# Side-chain replacements in a nanobody against threonine-phosphate decarboxylase

The target is threonine-phosphate decarboxylase from Pseudomonadota.

Target sequence: MLADRPAQHLQRQRLLIDSARLQQLLTVNGLEPSGGCALFQRVELANAAQLHGFLAERGVLVRLFNTPPGIRFGLPADEPGWQRLARGLSDFQQRYK

Starting nanobody, numbered sequentially along the chain: QVQLVESGGGSVQAGGSLRLSCAASGRTFSRYAMAWFRQAPGKERENVAVILPIGGGAYYAESVKGRFTISRDNAKNTVYLQMNSLKPEDTAVYYCAAWDPLSGLTGSSVPEFYWGQGTQVTVSS

The two are predicted to dock like this:
């Protein structure tokens, strides 16, 4: 049985849940994570700058890399952030599928 | 409702291998992320590996990377943990876990997180 306080256990479990959520969200929207950790996922794609601008217009701020072109996605801070990310990725895939 | 039953634990000498299985019951297996956790006596339960639903990837704790492999067989509703090059430090009760990683994206919801009963792995030197 775990010896930790319930709050610490829930925080570690929550990070795992959110990390899996991010990875799966990227995957179902046609983006393949190339690496990452519990706090972020990196995706390499040729049109990274286009995706970055598309997401920024929709209130989703991600980190753009140019060499090689890619985006680093962090965990949204709250449920509205998750909803904006999900919608933005879905709209991007639909538009450029 | 997802029920998880682990099997395949046992005793093995250091350097040996074991394969754990986790059979899932329920109609939504393909939607679930599956994970292995372990807990050694006097220590916190820790994540060992995660495998995302079909189309997703796998994640490993640094301490097992390169030695352990998680996989899933959707026809048998089963997730596996292949454990190679076992060390005494791998001795623990291993637990299977499942949850839907996209739960709540269409509105408010509480994540459902399911646990198995655990299976003992003992690695002697």
């Amino acid at each position: 049985m775990l010896a930790d306080r319930p709050a610490q256990h829930l925080q570690r479990q929550r990070l795992l849940i959110d990390s899996a959520r991010l990875q799966q969200l990227l995957t179902v929207n046609g983006l393949e994570p190339s690496g990452g950790c519990a706090l972020f996922q990196r995706v390499e794609l040729a049109n990274a700058a286009q995706l970055h601008g598309f997401l920024a217009e929709r209130g989703v701020l991600v980190r753009l890399f140019n060499t090689p072109p890619g985006i680093r996605f962090g965990l949204p801070a709250d449920e509205p952030g998750w909803q904006r990310l999900a919608r933005g990725l879905s709209d991007f895939q639909q538009r450029y599928k | 409702q997802v029920q998880l039953v682990e099997s395949g634990g046992g005793s093995v000498q250091a350097g040996g291998s074991l394969r754990l299985s986790c059979a899932a019951s329920g109609r939504t297996f393909s939607r679930y992320a599956m994970a292995w956790f372990r807990q050694a006596p006097g220590k916190e339960r820790e994540n060992v590996a995660v495998i995302l639903p079909i189309g997703g990837g796998a994640y490993y704790a640094e301490s097992v990377k390169g030695r352990f492999t998680i996989s899933r067989d959707n026809a048998k509703n089963t997730v596996y943990l292949q454990m190679n090059s076992l060390k005494p430090e791998d001795t623990a009760v291993y637990y299977c876990a499942a949850w839907d990683p996209l739960s709540g994206l269409t509105g408010s919801s509480v994540p459902e997180f399911y646990w198995g009963q655990g299976t003992q792995v003992t690695v002697s030197s």

All structures and outcomes described here are computed predictions rather than experimental measurements.

## 1. Positions 53 and 105

The nanobody receives isoleucine in place of Pro53, which rests against target Gln24 from CDR2, and asparagine in place of Leu105, which grazes target Arg21 from CDR3. Predicted affinity falls, and the starting design remains the running best. The variant has no reliable pose, so contacts cannot show which replacement is responsible.

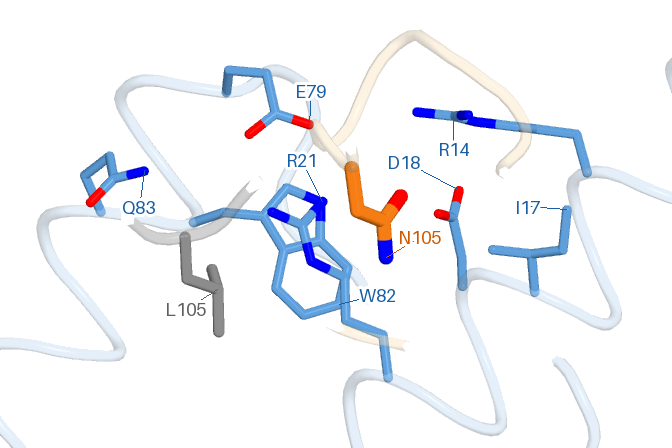
Asparagine in place of Leu105, laid onto the earlier pose near Arg21 and Trp82, with the old side chain gray, the new one orange and target residues blue. Only one of the repeated predictions is pictured each time, with dashes for its possible hydrogen bonds; the text goes by what most predictions agree on, which may be fewer bonds.

## 2. Positions 53 and 99

This step puts serine in place of Pro53 and phenylalanine in place of CDR3 Trp99, which covers the target's helical residues Leu16, Ile17 and Ala20. The pair is predicted to improve binding and becomes the running best.

Ser53 only brushes Gln24, and Phe99 retains just Ile17, but the pose shifts. Nanobody Tyr59 gains target Leu16 and Ser19, and nanobody Arg45 gains a backbone hydrogen bond to target Gln13. Losses include the salt bridge from nanobody Glu44 to target Arg12. The smaller ring may permit a better overall seating, although the two replacements cannot be separated.

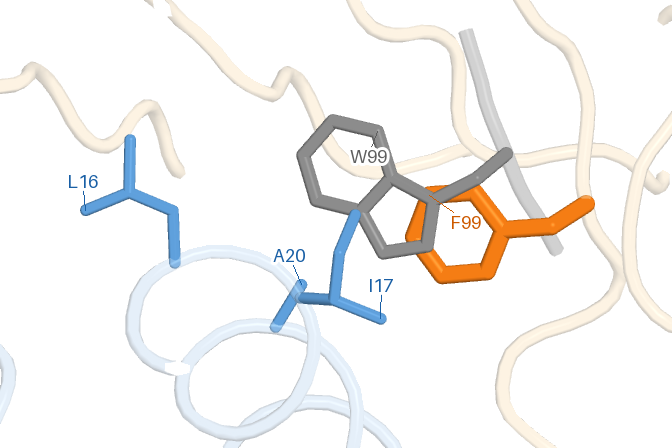
Phenylalanine in place of Trp99, with target Leu16, Ile17 and Ala20.

## 3. Positions 59 and 102

In CDR2, Tyr59 lies across target Leu16, Ser19, Ala20 and Gln23 and hydrogen-bonds to Gln23 and Gln41. In CDR3, Leu102 meets target Gln24, Leu25 and Val28. With tryptophan in place of Tyr59 and tyrosine in place of Leu102, the design is inferior by the score and is dropped.

The pose moves: Trp59 keeps only Leu16 and Ser19, while Tyr102 turns to Arg21. Losing both the tyrosine's hydrogen bonds and the leucine's nonpolar fit probably outweighs the packing gained elsewhere.

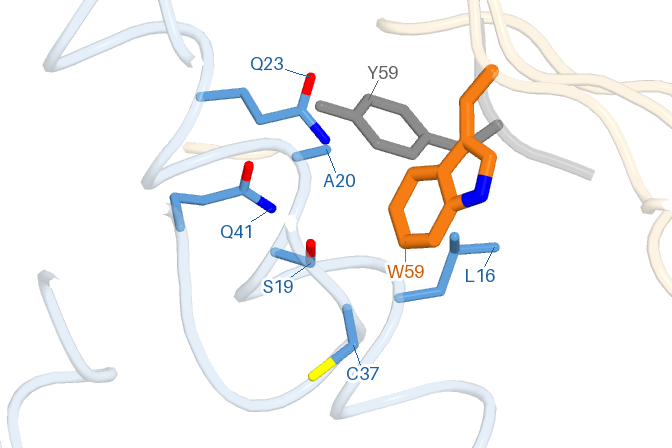
Tryptophan in place of Tyr59, with target Leu16, Ser19, Gln23 and Gln41.

## 4. Positions 57 and 101

The replacements are aspartate in place of CDR2 Gly57, which skims target Gln23, and alanine in place of CDR3 Pro101, which sits against target Arg21 and Gln24 with a backbone hydrogen bond to Arg21. Predicted binding is reduced, and the running best stands.

Asp57 gains packing and a hydrogen bond with Gln23. Ala101 preserves the packing but loses the bond to Arg21, suggesting that proline's rigid ring helps orient the loop backbone.

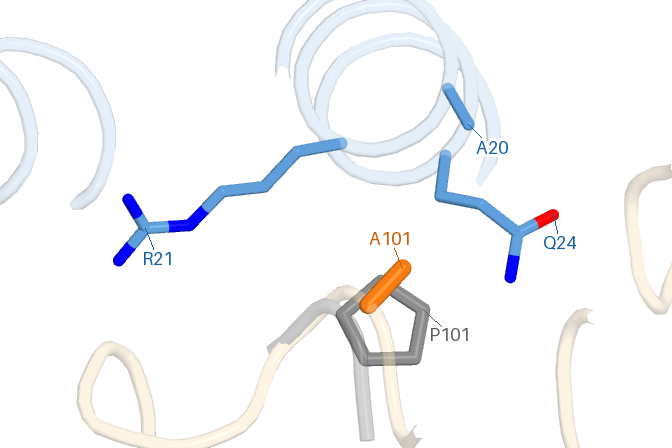
Alanine in place of Pro101, with target Ala20, Arg21 and Gln24.

## 5. Positions 101 and 105

Next come leucine in place of Pro101, the partner of target Arg21 and Gln24, and aspartate in place of Leu105, which in the running best nestles against target Leu25 and Trp82. These are predicted to destabilize the complex severely and are discarded. No dependable pose emerges; plausibly the loop loses its shape while a charge confronts a hydrophobic patch.

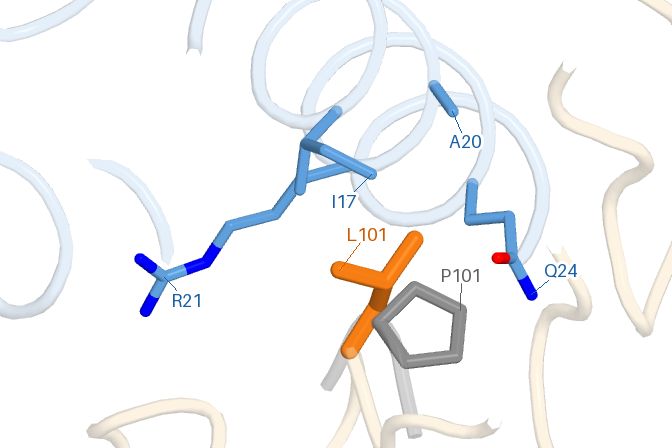
Leucine in place of Pro101, with target Ile17, Ala20, Arg21 and Gln24.

## 6. Positions 101 and 105

The same CDR3 sites take tryptophan in place of Pro101, next to target Arg21, and tyrosine in place of Leu105, next to target Leu25 and Trp82. The change is predicted to impair binding and is not kept.

Trp101 spreads over target Ile17, Ala20 and Arg21 without the backbone bond, and Tyr105 moves to Ala86. The framework gains contact with target Ile17, but nanobody Tyr59 loses its bond to Gln41 and nanobody Leu102 leaves Leu25. The large rings appear to displace established contacts.

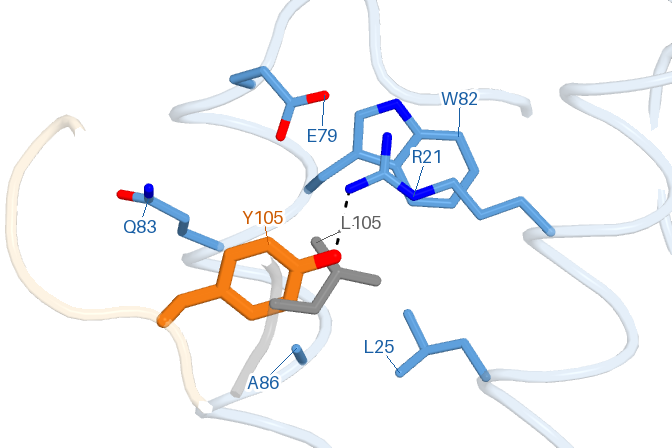
Tyrosine in place of Leu105, with target Leu25, Trp82 and Ala86.

## 7. Positions 57 and 101

This variant has threonine in place of Gly57, at the edge of target Gln23, and tyrosine in place of Pro101, against target Arg21 and Gln24. Predicted affinity falls sharply, leaving the running best as it is. The pose is too uncertain to interpret, though both replacements alter residues with distinctive backbone preferences and could distort their loops.

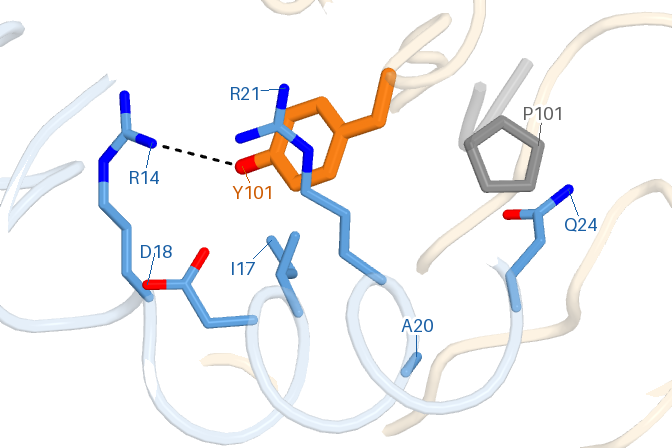
Tyrosine in place of Pro101, with target Ile17, Ala20, Arg21 and Gln24.

## 8. Positions 101 and 105

Lysine in place of Pro101, beside target Arg21, accompanies tyrosine in place of Leu105, beside target Leu25 and Trp82. The design is far inferior by the score and is set aside, with no credible pose. It differs from step 6 only at position 101, so lysine fares worse than tryptophan in this setting, perhaps through repulsion by Arg21.

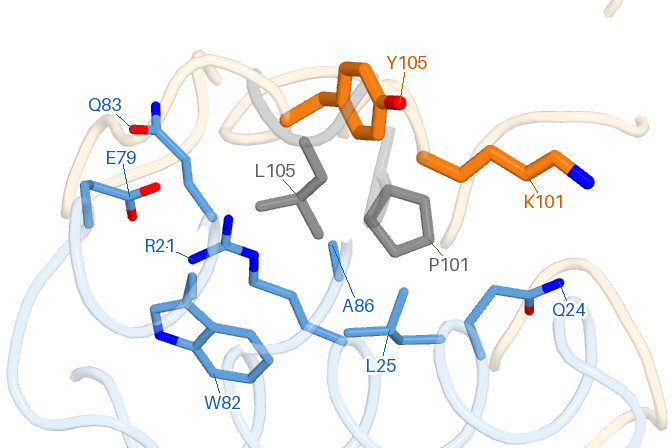
Tyrosine in place of Leu105 and lysine in place of Pro101, laid onto the earlier pose near target Arg21, Gln24, Leu25 and Trp82.

## 9. Positions 102 and 105

Both of these CDR3 leucines touch target Leu25, with Leu102 also reaching Gln24 and Val28, and Leu105 reaching Trp82. Isoleucine in place of Leu102 and aspartate in place of Leu105 are predicted to impair binding greatly, and neither is retained. No trustworthy pose results. As in step 5, the cost of desolvating aspartate is a likely contributor, which leaves isoleucine's own effect unknown.

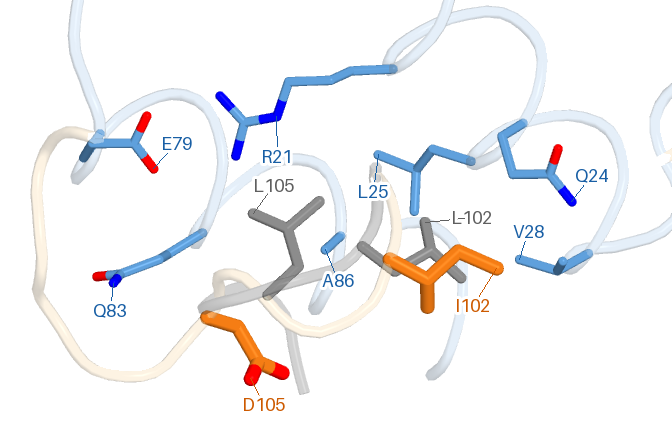
Aspartate in place of Leu105 and isoleucine in place of Leu102, laid onto the earlier pose near target Gln24, Leu25 and Val28.

## 10. Positions 105 and 113

The step introduces arginine in place of Leu105, which contacts target Leu25 and Trp82, and leucine in place of CDR3 Phe113, which contacts target Ile17. Predicted binding is much reduced, and the running best holds. The binding mode is unresolved, but a positive charge seems no more suited to the patch than a negative one, and removing the aromatic ring may add to the cost.

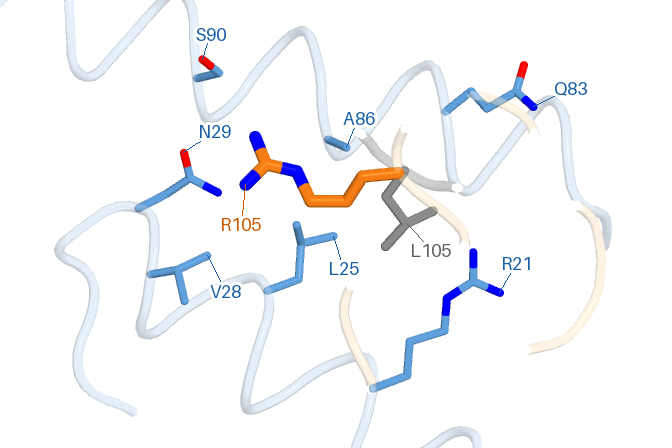
Arginine in place of Leu105, with target Arg21, Leu25, Val28 and Ala86.

## 11. Positions 52 and 105

CDR2 Leu52 lies against target Ala20 and Gln23, and Leu105 against target Leu25 and Trp82. With asparagine in place of Leu52 and glutamate in place of Leu105, predicted affinity falls, so the variant is dropped.

Asn52 hydrogen-bonds to Gln23 and the Ala20 backbone and packs with Ala20 and Gln24. Glu105 abandons the hydrophobic patch and merely grazes target Glu79, a like charge. The new bonds apparently do not repay the lost nonpolar contact.

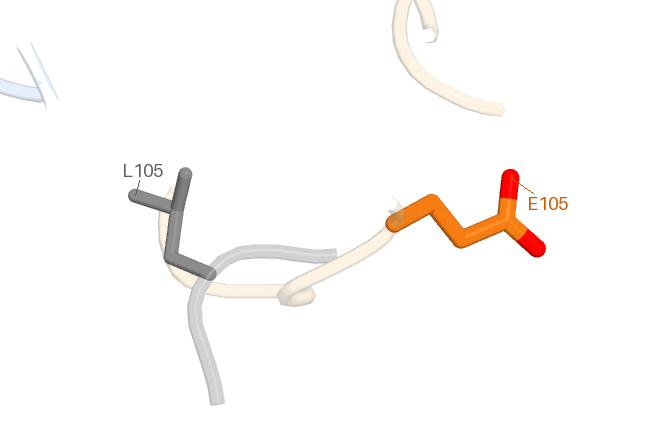
Glutamate in place of Leu105, with the old binder laid onto the new pose and no target residue close enough to draw.

## 12. Positions 108 and 111

This step places glycine in place of Ser108 and leucine in place of Pro111, two CDR3 residues without lasting target contact. The pair is predicted to stabilize the complex and is carried forward as the running best.

Gly108 stays clear of the target, whereas Leu111 packs against Arg21. Arginine's aliphatic stem can partner a leucine, so this contact is a plausible source of the gain, though glycine may also relax the loop.

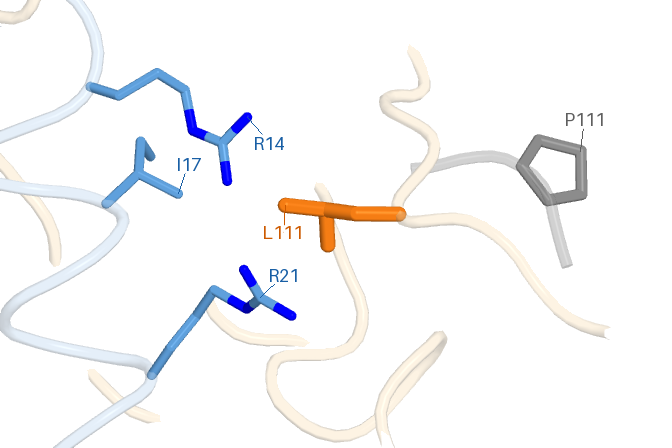
Leucine in place of Pro111, with the old binder laid onto the new pose near target Arg14, Ile17 and Arg21.

## 13. Positions 103 and 110

CDR3 next receives alanine in place of Ser103, which lightly touches target Arg21, and proline in place of Val110, which has no steady partner. The design is superior by the score and becomes the running best.

Ala103 forms a backbone hydrogen bond to Arg21, while Pro110 makes no persistent contact. A methyl group cannot hydrogen-bond, so the benefit probably comes from loop geometry, which either replacement could adjust.

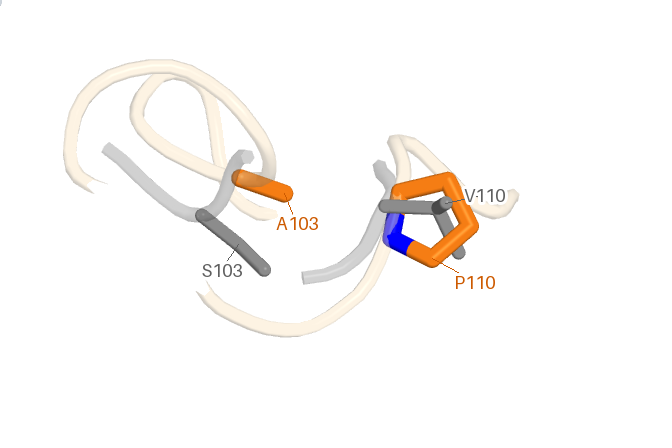
Alanine in place of Ser103 and proline in place of Val110, with no target residue close enough to draw.

## 14. Positions 28 and 109

Neither Thr28 in CDR1 nor Ser109 in CDR3 engages the target consistently. With serine in place of Thr28 and proline in place of Ser109, predicted binding is essentially unchanged, and the running best is retained. The new residues also stay out of contact, which probably explains the tolerance.

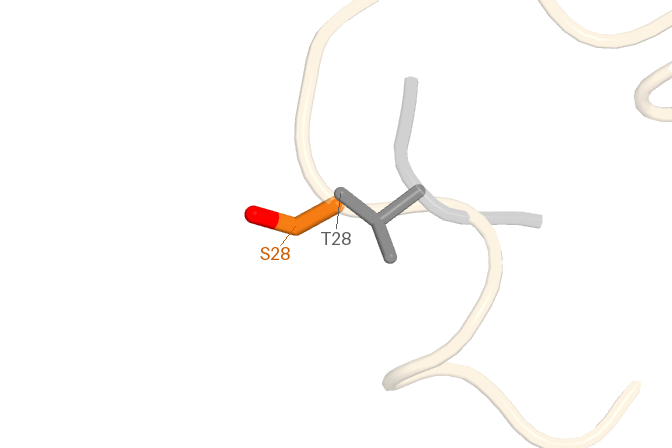
Serine in place of Thr28, with no target residue close enough to draw.

## 15. Positions 52 and 103

The variant carries tyrosine in place of Leu52, which touches target Ala20 and Gln23, and isoleucine in place of Ala103, which bonds through the backbone to target Arg21. Predicted affinity falls steeply, and both are discarded.

Tyr52 keeps the same partners, but Ile103 loses contact. Nanobody Ser53 gains a hydrogen bond to target Gln24, while nanobody Tyr59 leaves target Leu16. Branched isoleucine may disturb the backbone near Arg21, and the added ring may crowd CDR2.

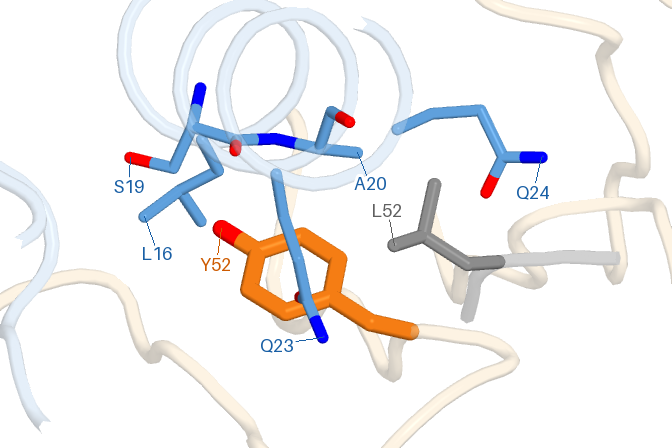
Tyrosine in place of Leu52, with target Leu16, Ala20, Gln23 and Gln24.

## 16. Positions 111 and 113

Proline returns in place of Leu111, which leans on target Arg21, together with tyrosine in place of Phe113, which now touches target Leu10 and Ile17. The combination is predicted to destabilize the complex markedly and is not adopted.

Pro111 scarcely reaches Arg21, and Tyr113 keeps Ile17 but loses Leu10. The added hydroxyl may be poorly accommodated among these nonpolar residues.

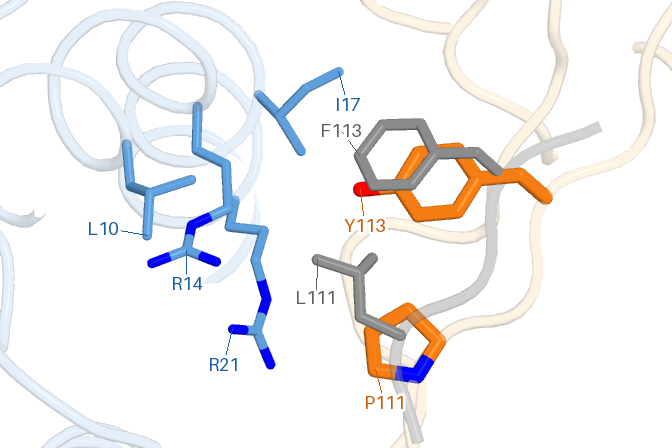
Tyrosine in place of Phe113 and proline in place of Leu111, with target Leu10, Ile17 and Arg21.

## 17. Positions 33 and 111

Here proline in place of Leu111, against target Arg21, is paired with serine in place of Ala33, a CDR1 residue without steady contact. Predicted binding is reduced, and the running best persists.

Ser33 brushes target Gln24, and Pro111 still packs on Arg21. Nanobody Ser53 and Pro110 gain target Gln24 and Glu79, respectively. These contacts do not explain the decline, although with step 16 it suggests a preference for leucine at 111.

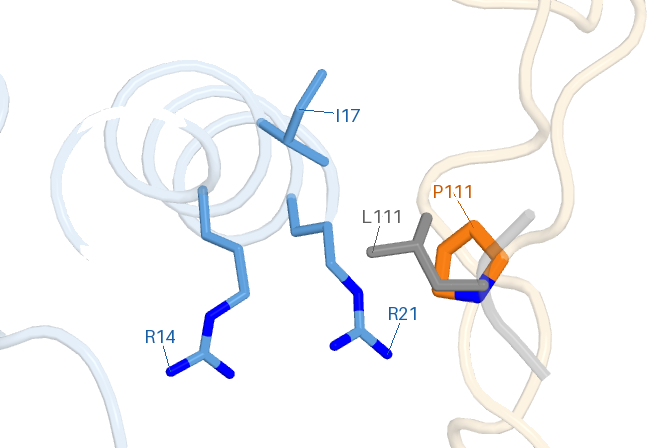
Proline in place of Leu111, with target Arg14, Ile17 and Arg21.

## 18. Positions 104 and 111

CDR3 Gly104 makes a backbone hydrogen bond to target Gln83, and Leu111 rests on target Arg21. Arginine in place of Gly104 and phenylalanine in place of Leu111 are predicted to impair binding and are not carried forward.

Arg104 loses the bond and only skims target Glu79 and Gln83, while Phe111 trades Arg21 for Arg14 and Ile17. Glycine may allow a closer backbone approach than arginine can.

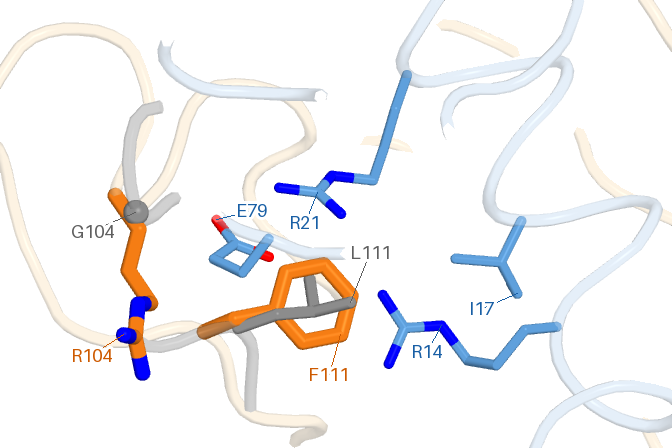
Phenylalanine in place of Leu111 and arginine in place of Gly104, with target Arg14, Ile17, Arg21 and Glu79.

## 19. Positions 52 and 59

CDR2 receives methionine in place of Leu52, beside target Ala20 and Gln23, and asparagine in place of Tyr59, which covers target Leu16, Ser19 and Ala20 and bonds to Gln23 and Gln41. The variant is inferior by the score and is dropped.

Met52 extends to target Gln24, to which nanobody Ser53 and Ile54 gain hydrogen bonds. Asn59 retains only the Gln23 bond. As in step 3, tyrosine's combination of ring and hydroxyl seems hard to replace.

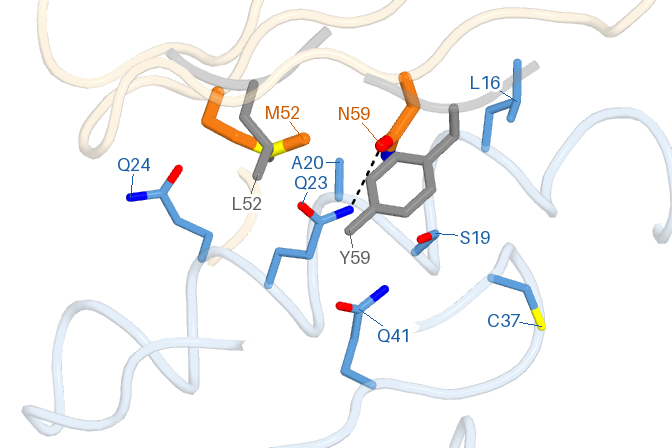
Asparagine in place of Tyr59 and methionine in place of Leu52, with target Leu16, Ala20, Gln23, Gln24 and Gln41.

## The resulting design and the target's preferences

The best design overall comes from step 13 and carries Ser53, Phe99, Ala103, Gly108, Pro110 and Leu111. It is far superior to the start by the score, and its interface is predicted with moderate confidence.

Final sequence: QVQLVESGGGSVQAGGSLRLSCAASGRTFSRYAMAWFRQAPGKERENVAVILSIGGGAYYAESVKGRFTISRDNAKNTVYLQMNSLKPEDTAVYYCAAFDPLAGLTGGSPLEFYWGQGTQVTVSS

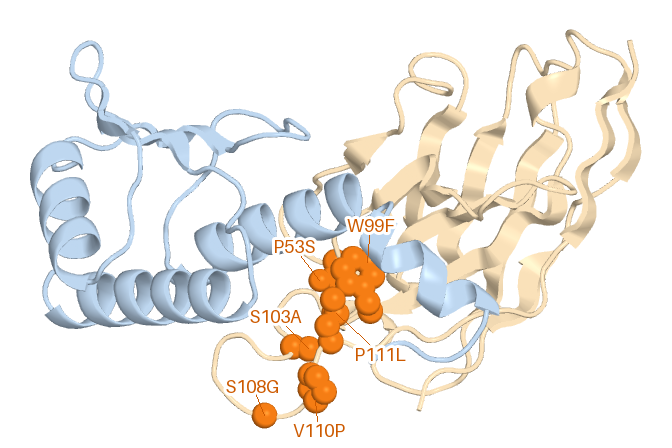
The whole final complex, with the target pale blue, the nanobody pale orange and side chains that differ from the start as orange spheres.

Because replacements come in pairs, preferences at single positions remain inferences. The predictions favor nonpolar coverage of the target's helices: nanobody Phe99 and Phe113 on Ile17, Leu52 on Ala20, Leu102 on Leu25 and Val28, and Leu105 on Trp82 and Arg21. Framework residues add contacts with target Leu10, Arg12 and Leu16. At nanobody position 59 they favor tyrosine, whose ring covers the helix while its hydroxyl can reach target Gln23 and Gln41.

Target Arg21 is the focus of CDR3, with backbone bonds at Pro101 and Ala103 and packing from Leu111, while nanobody Gly104 bonds to target Gln83. The predictions thus favor proline at 101, small residues at 103 and 104, and leucine at 111. They disfavor charged or polar residues at 105, larger aromatics in place of the contacting leucines, and new hydrogen bonds gained at the expense of established packing.